The target is a VRR-NUC domain containing protein from an uncultured Caudovirales phage. The site combines a helical surface (Glu103, Arg106, Ala107, Leu110, His111, Glu116), strand residues (Leu66, Asn94, Phe95, Val96) and a loop carrying Gly113.

Target sequence: MQYLEDREQIALFTWVRLMEKEYPLLQLIYHTPNGGFRDKRTAAKLRAMGVKPGVWDIFIPAPSPLWVEMKVGKNKLTLSQKKWKEDLEPYGYNFVTCYTWVEAARAIGLHLGIPEDKLPS

The binder is a nanobody, numbered sequentially along its chain, and starts as: QVQLQESGGGLVQPGGSLRLSCAASGRTSGFFGMGWFRQAPGKGREFVASINLVDLSTDYTDSVKGRFTISRDNAKNTMYLQMNNLKPEDTATYYCARSSRYGPPGAPEGYDHWGQGTQVTVSS

Here is the predicted structure of the unmutated complex.
């Protein structure tokens, strides 16, 4: 399942790189690497440096904040991911869960004002 | 910022058809869904249909399934509601709306912008 999520996210950023010359706000989006295999010493260091559970995968800072989480199949938000969404939404942050790179590209593009006829479908 | 204008309402006999239009102008970014609601006198606004702009899926309230079809023309920035086999209980003011929430909700509270409404009257 992690392999399938990674494939969708790679496809999304392939699209981002193709489109960012024409739509420069795409140059500002980034992935927060919150997972992966880590030994105990590395994990403890990262926690000490401020890593927190449940931070969403992809952040779009402009024109207004949007967090995107990539999921596959029937995977749901974790409790910590839900808490981040609940705590930040009152302050104007937006959150979208997407199951394919096409959904994510459409969500980001609609958020950025990219004409819909330029978005994958 | 976005302006929504419904048209196409009117008086129709039971069994008849109408096509409502919702034209959008102004800023259209930041919306992930579109919907139709209706309000009969003395009642609250009731969900009719929605389209999710992210995954392009549609949803309908049970009483209109098979009779109503939501659609849109992206080039004209216009959403439509085709209403077939109309019944007296379909009589209401119909409103189009846009939602900034992913997975547009079935409740009016989830919609940020509304049109002014168009009257549909089904009467013999």
């Amino acid at each position: 399942m992690q392999y399938l999520e990674d494939r969708e996210q790679i496809a999304l950023f392939t699209w981002v790189r193709l489109m960012e010359k024409e739509y420069p706000l795409l140059q500002l989006i980034y992935h927060t690497p919150n997972g992966g295999f880590r030994d105990k010493r590395t994990a403890a260091k990262l926690r000490a440096m401020g890593v927190k559970p449940g931070v969403w995968d992809i952040f779009i800072p402009a024109p207004s904040p949007l967090w995107v989480e990539m999921k596959v199949g029937k995977n749901k938000l974790t409790l910590s991911q839900k808490k981040w969404k609940e705590d930040l939404e009152p302050y104007g942050y937006n959150f979208v869960t997407c199951y394919t790179w096409v959904e994510a590209a459409r969500a980001i593009g609609l958020h950025l004002g990219i004409p819909e006829d330029k978005l994958p479908s | 910022q976005v302006q929504l204008q419904e048209s196409g309402g009117g008086l129709v006999q039971p069994g008849g058809s109408l096509r409502l239009s919702c034209a959008a102008s102004g800023r259209t970014s930041g919306f992930f869904g579109m919907g139709w609601f209706r309000q009969a006198p003395g009642k609250g606004r009731e969900f009719v249909a929605s389209i999710n702009l992210v995954d392009l899926s549609t949803d309908y309230t049970d009483s209109v399934k098979g009779r109503f079809t939501i659609s849109r023309d992206n080039a004209k920035n216009t959403m439509y509601l085709q209403m077939n086999n109309l019944k007296p209980e379909d009589t209401a003011t119909y409103y189009c709306a846009r939602s900034s929430r992913y997975g547009p909700p079935g409740a009016p509270e989830g919609y940020d912008h509304w049109g002014q409404g168009t009257q549909v009257t089904v009467s013999s």

Every structure here is a computed model, and every binding outcome is a prediction drawn from such models.

What happens when the binder's Gly30 goes to Ser and Phe32 to Asn, both in CDR1? Predicted affinity is far lower than for the starting design. Gly30 makes a backbone-to-backbone hydrogen bond with the target's Leu110, while Phe32 lies against its Val96, Ala107, Leu110 and His111. The mutant cannot be placed reliably. Small, polar Asn probably covers this largely nonpolar patch poorly, though either swap could be responsible.

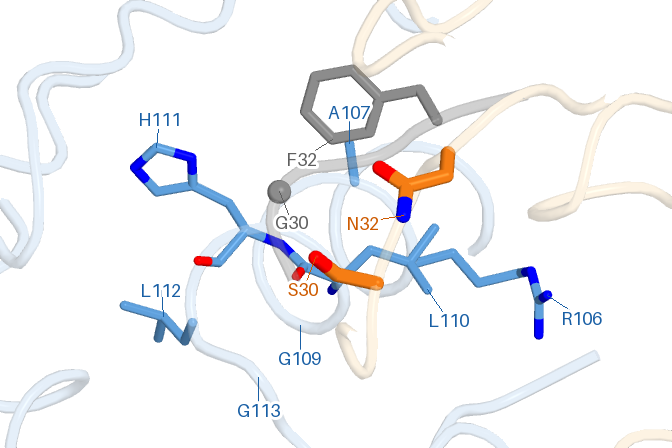
Gly30 to Ser and Phe32 to Asn, overlaid on the earlier pose near the target's Ala107, Leu110 and His111, with old side chains gray, new ones orange and target residues blue. Only one of the repeated predictions is pictured each time, with dashes for its possible hydrogen bonds; the discussion ignores those that don't recur across predictions.

How do Leu53 to Arg and Leu56 to Arg fare in CDR2? This mutant underperforms badly in silico, and its position is uncertain. Leu53's backbone hydrogen-bonds to the target's Arg106, and Leu56 rests against the same residue. Adding positive charges beside that arginine plausibly brings repulsion.

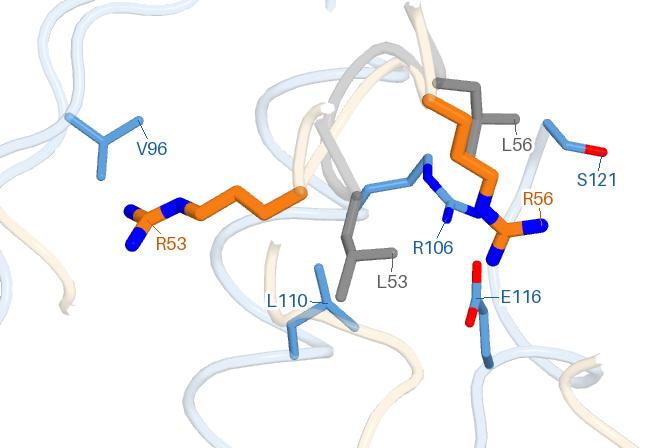
Leu53 to Arg and Leu56 to Arg, overlaid on the earlier pose near the target's Arg106, Leu110 and Glu116.

What about Leu53 to Ile with Tyr102 to Phe in CDR3? The mutant is expected to be a weaker binder. Ile moves the branch point next to the backbone that bonds to the target's Arg106, and Phe removes the hydroxyl from a ring touching the target's Val96. No dependable pose emerges to show which matters.

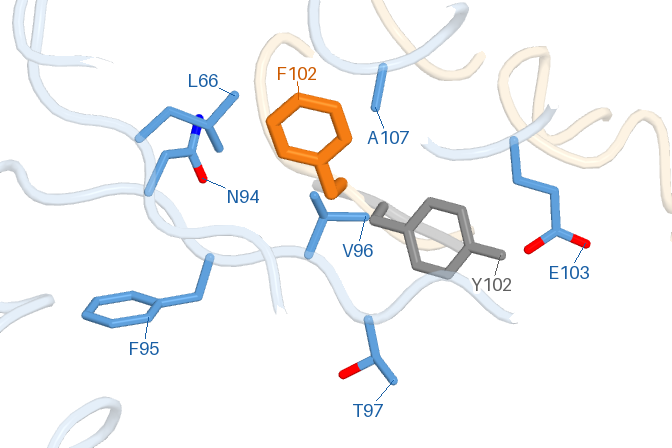
Tyr102 to Phe beside the target's Phe95, Val96 and Thr97.

And Val54 to Tyr in CDR2, together with Tyr102 to Leu? Predicted affinity falls steeply. Val54 nestles against the target's Glu103 and Ala107, its backbone bonded to Arg106. Tyr may be too large for that spot, but Leu102 also alters the side chain facing the target's Val96, and the mutant's placement is unresolved.

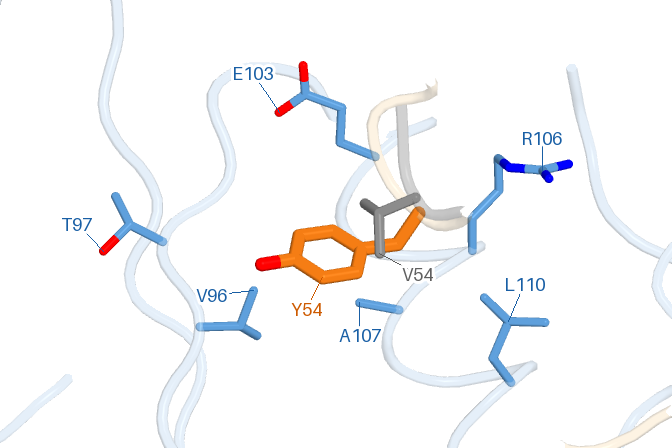
Val54 to Tyr near the target's Glu103, Arg106 and Ala107.

What does Ser29 to Leu do in CDR1? It underperforms the starting design in silico. Ser29 sits against the target's Gly113, where a bigger, nonpolar side chain may lack room, though no trustworthy pose confirms this.

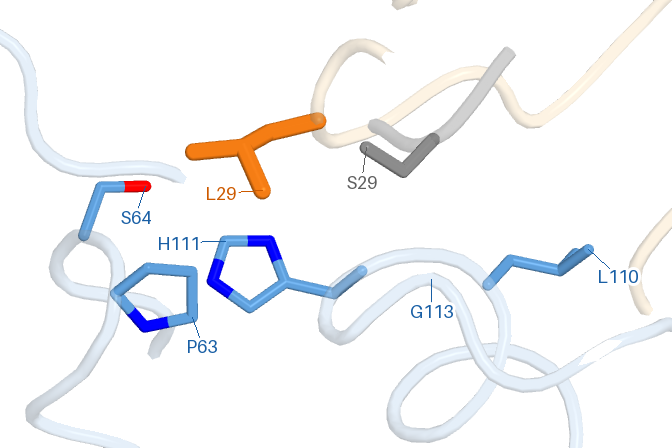
Ser29 to Leu near the target's Leu110, His111 and Gly113.

How does the binder respond to Arg27 to Leu in CDR1 and Asp55 to Ser in CDR2? Predicted affinity is higher, and this becomes the best design so far, with both swaps carried forward. Position 27 has no lasting target contact either way. Asp55 presses against the target's Glu103, negative beside negative, whereas neutral Ser only grazes it. Relief of that repulsion is the likely explanation, although the swaps arrive together.

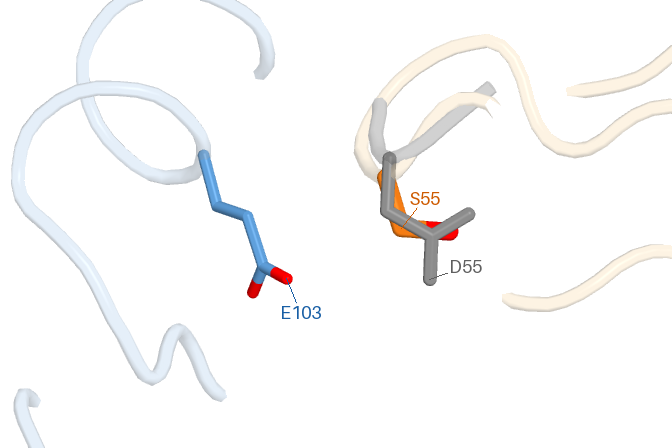
Asp55 to Ser beside the target's Glu103.

What follows from Gly30 to His and Leu56 to Tyr? A much weaker binder is expected, with no settled pose. His adds a ring where the binder's backbone meets the target's Leu110, and Tyr enlarges the side chain lying on its Arg106. Either could crowd the interface.

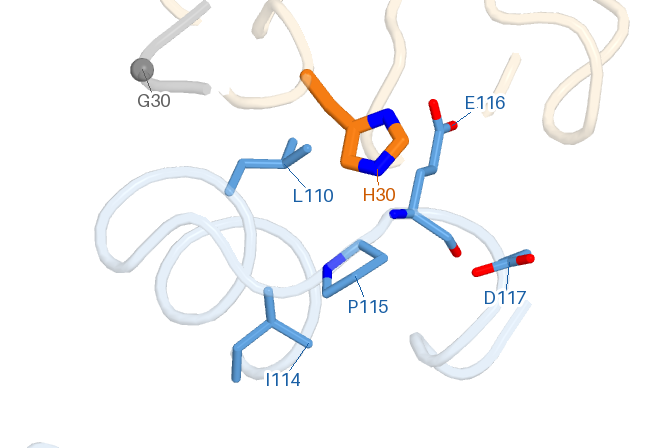
Gly30 to His, overlaid on the earlier pose near the target's Leu110, Ile114 and Glu116.

What of Met34 to Leu in CDR1, paired with Tyr102 to Ser? The mutant outperforms the best design so far in silico, and both swaps are kept. Neither Met34 nor Leu34 steadily touches the target. Tyr102 by now hydrogen-bonds to the backbone of the target's Thr97; Ser gives that up but stays against Val96. Meanwhile the binder's Phe32 picks up contact with the target's Leu66 and Val96, and the backbone of the binder's Ser100 bonds to the target's Asn94. A smaller residue 102 may let the loops settle closer, but Leu34 could contribute from within the fold.

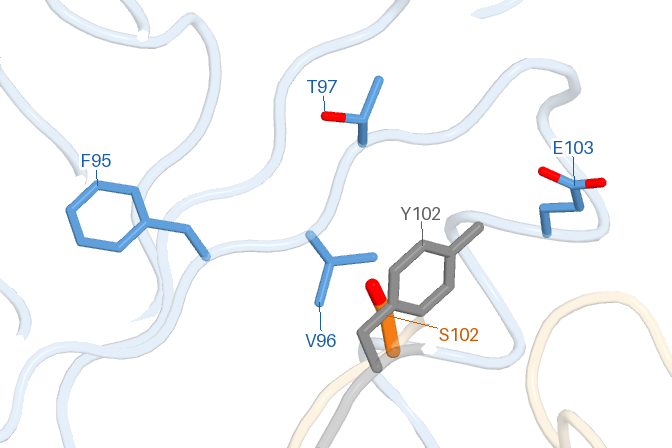
Tyr102 to Ser beside the target's Phe95, Val96 and Thr97.

Where do Val54 to Leu and Ser100 to Glu lead? Predicted affinity drops sharply, and the model cannot position the mutant with confidence. Leu lengthens the side chain fitted against the target's Glu103 and Ala107, while Glu brings bulk and charge to the CDR3 residue bonded to its Asn94. Crowding at position 54 would also fit the Tyr mutant, but remains an inference.

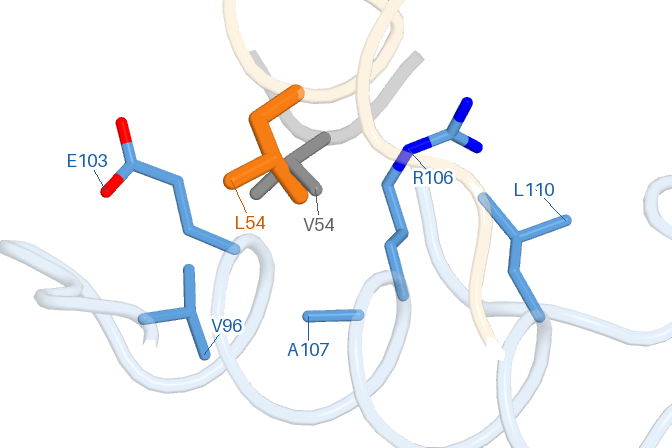
Val54 to Leu near the target's Glu103, Arg106 and Ala107.

Suppose Ser29 goes to Tyr and Leu56 to Gly? This pair underperforms by a wide margin in silico. Ser29 now just brushes the target's Leu110, His111 and Gly113, and a ring may not fit there. Gly removes the side chain that covers the target's Arg106. The new contacts are too uncertain to read.

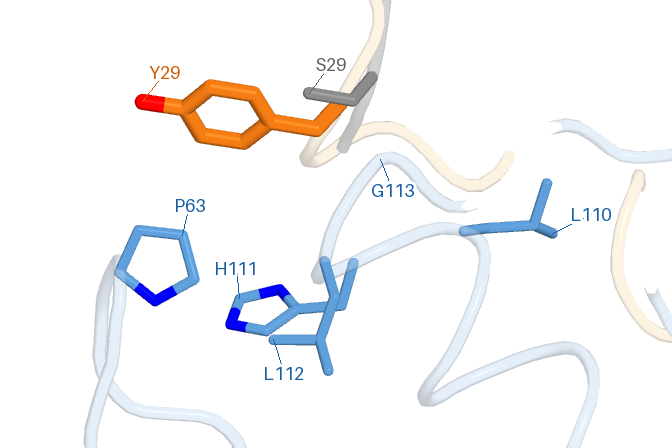
Ser29 to Tyr near the target's Leu110, His111 and Gly113.

What does Ser29 to Trp do alone? It is expected to bind far more weakly, again without a reliable pose. Together with the Leu and Tyr mutants, this suggests that Ser's light touch near the target's Gly113 does not mean there is space to fill.

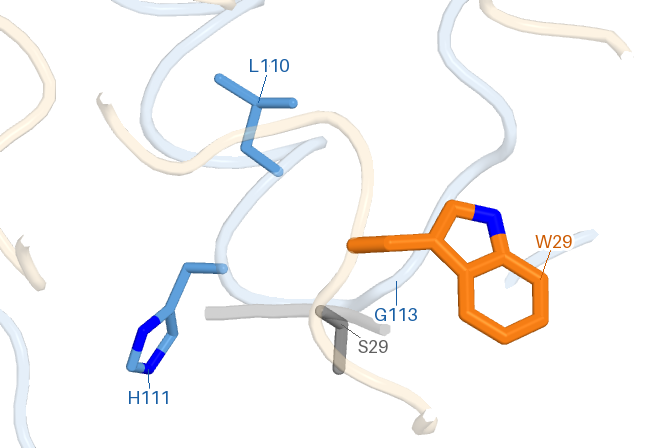
Ser29 to Trp, overlaid on the earlier pose near the target's Leu110, His111 and Gly113.

What if Leu27 goes back to Arg? Predicted affinity rises, so Arg27 stays in the new best design so far. Neither residue holds a steady contact with the target, so contacts do not explain the gain. It does suggest that Ser55 drove the earlier paired improvement.

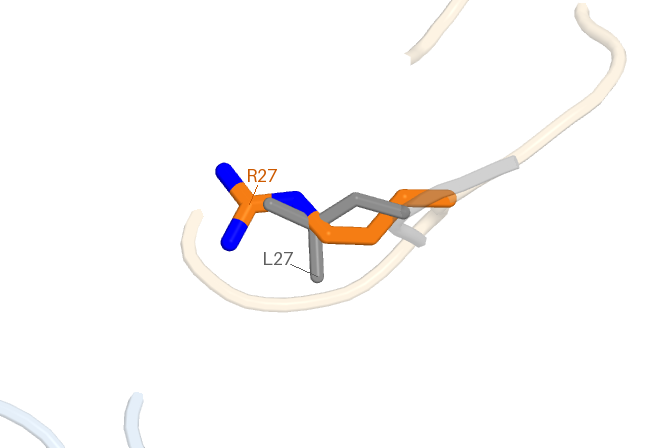
Leu27 to Arg, with no target residue near enough to be drawn.

How about Leu53 to Asn with Leu56 to Tyr? A far weaker binder is predicted, and its placement is doubtful. Both leucines engage the target's Arg106, the first by backbone and the second by packing. Polar Asn may unsettle the loop, or Tyr may fit poorly against the arginine.

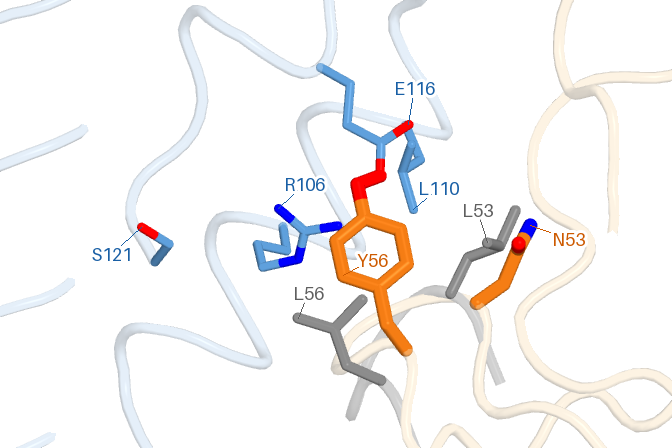
Leu53 to Asn and Leu56 to Tyr near the target's Arg106, Leu110 and Glu116.

What is the effect of Gly30 to Ser by itself? Predicted affinity is much lower. Ser touches the target's His111 and hydrogen-bonds to its backbone, but the backbone bond to Leu110 is gone. Glycine, having no side chain, probably permits a close approach or loop shape that even Ser cannot match.

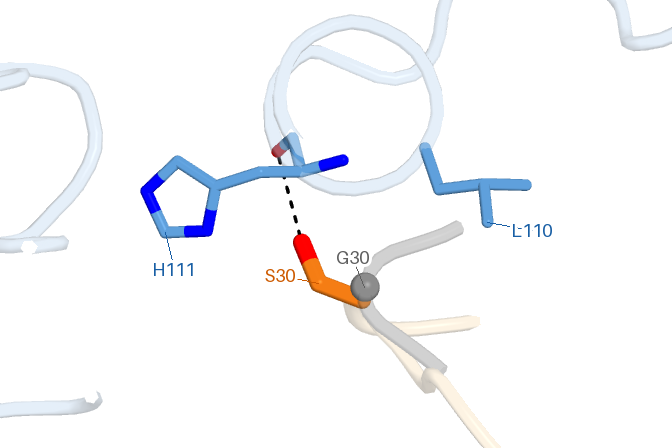
Gly30 to Ser beside the target's Leu110 and His111.

And Gly30 to Phe combined with Leu53 to Tyr? In silico, this mutant underperforms heavily. Phe30 lies against the target's Asn94 and His111 instead of bonding to Leu110. Tyr53 keeps the backbone bond to the target's Arg106, and the binder's Arg101 gains a salt bridge to the target's Glu89. However, the binder's Phe32 loses the target's Leu66, Leu110 and His111, suggesting that the new contacts come at the cost of displacing CDR1.

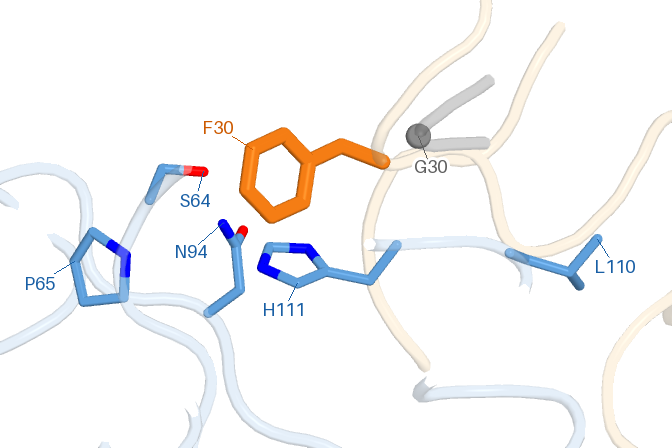
Gly30 to Phe near the target's Asn94, Leu110 and His111.

What does Leu53 to Ile do without a partner swap? The mutant is expected to be a much weaker binder and has no dependable pose. Leu53 bonds to the target's Arg106 through its backbone, so contacts alone do not explain this. Since Arg, Asn and Tyr also appear only in weaker-scoring mutants, leucine's particular shape may support the loop.

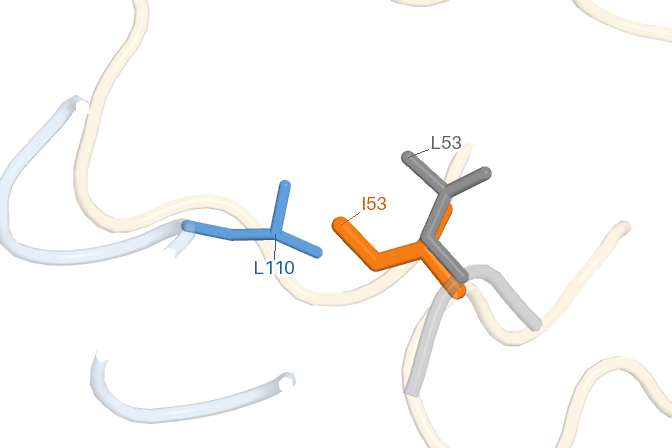
Leu53 to Ile near the target's Leu110.

The best design overall carries Met34 to Leu, Asp55 to Ser and Tyr102 to Ser, with Arg27 restored. Its predicted affinity is far higher than the starting design's, and its interface is modeled with moderate confidence.

Final sequence: QVQLQESGGGLVQPGGSLRLSCAASGRTSGFFGLGWFRQAPGKGREFVASINLVSLSTDYTDSVKGRFTISRDNAKNTMYLQMNNLKPEDTATYYCARSSRSGPPGAPEGYDHWGQGTQVTVSS

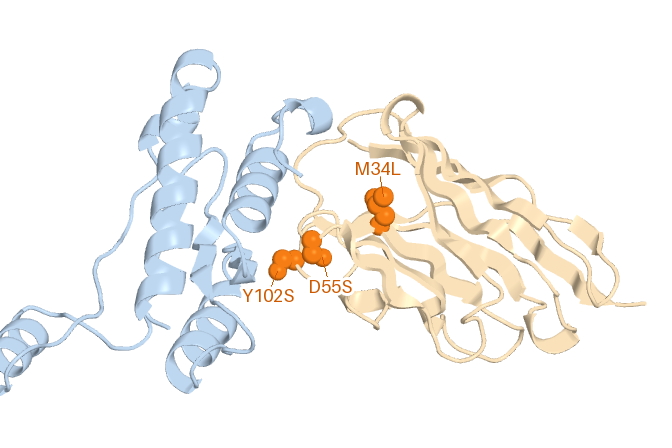
The final complex, with the target pale blue, the binder pale orange and side chains that differ from the start as orange spheres.

The predictions favor a binder that keeps Gly30 for the backbone bond to the target's Leu110, and a large nonpolar ring, Phe32, over the target's Leu66, Val96, Ala107, Leu110 and His111. Around the target's Arg106, they favor the binder's aliphatic Leu53, Val54 and Leu56, although only Leu53 is tested alone. The framework's Arg72, never varied, forms a salt bridge with the target's Glu116, which the binder's Asn74 also touches.

Small, neutral serines suit the remaining contact positions: 29 near the target's Gly113, 55 near its Glu103, 100 at its Asn94, and 102, which in the final model touches its Val96 and hydrogen-bonds to the Phe95 backbone. Away from the interface, Arg is preferred to Leu at binder position 27. The predictions argue against any side chain at position 30, bulk at 29, even a conservative swap at 53 and, more tentatively, enlarging 54, placing an acid beside the target's Glu103 or adding positive charge beside its Arg106.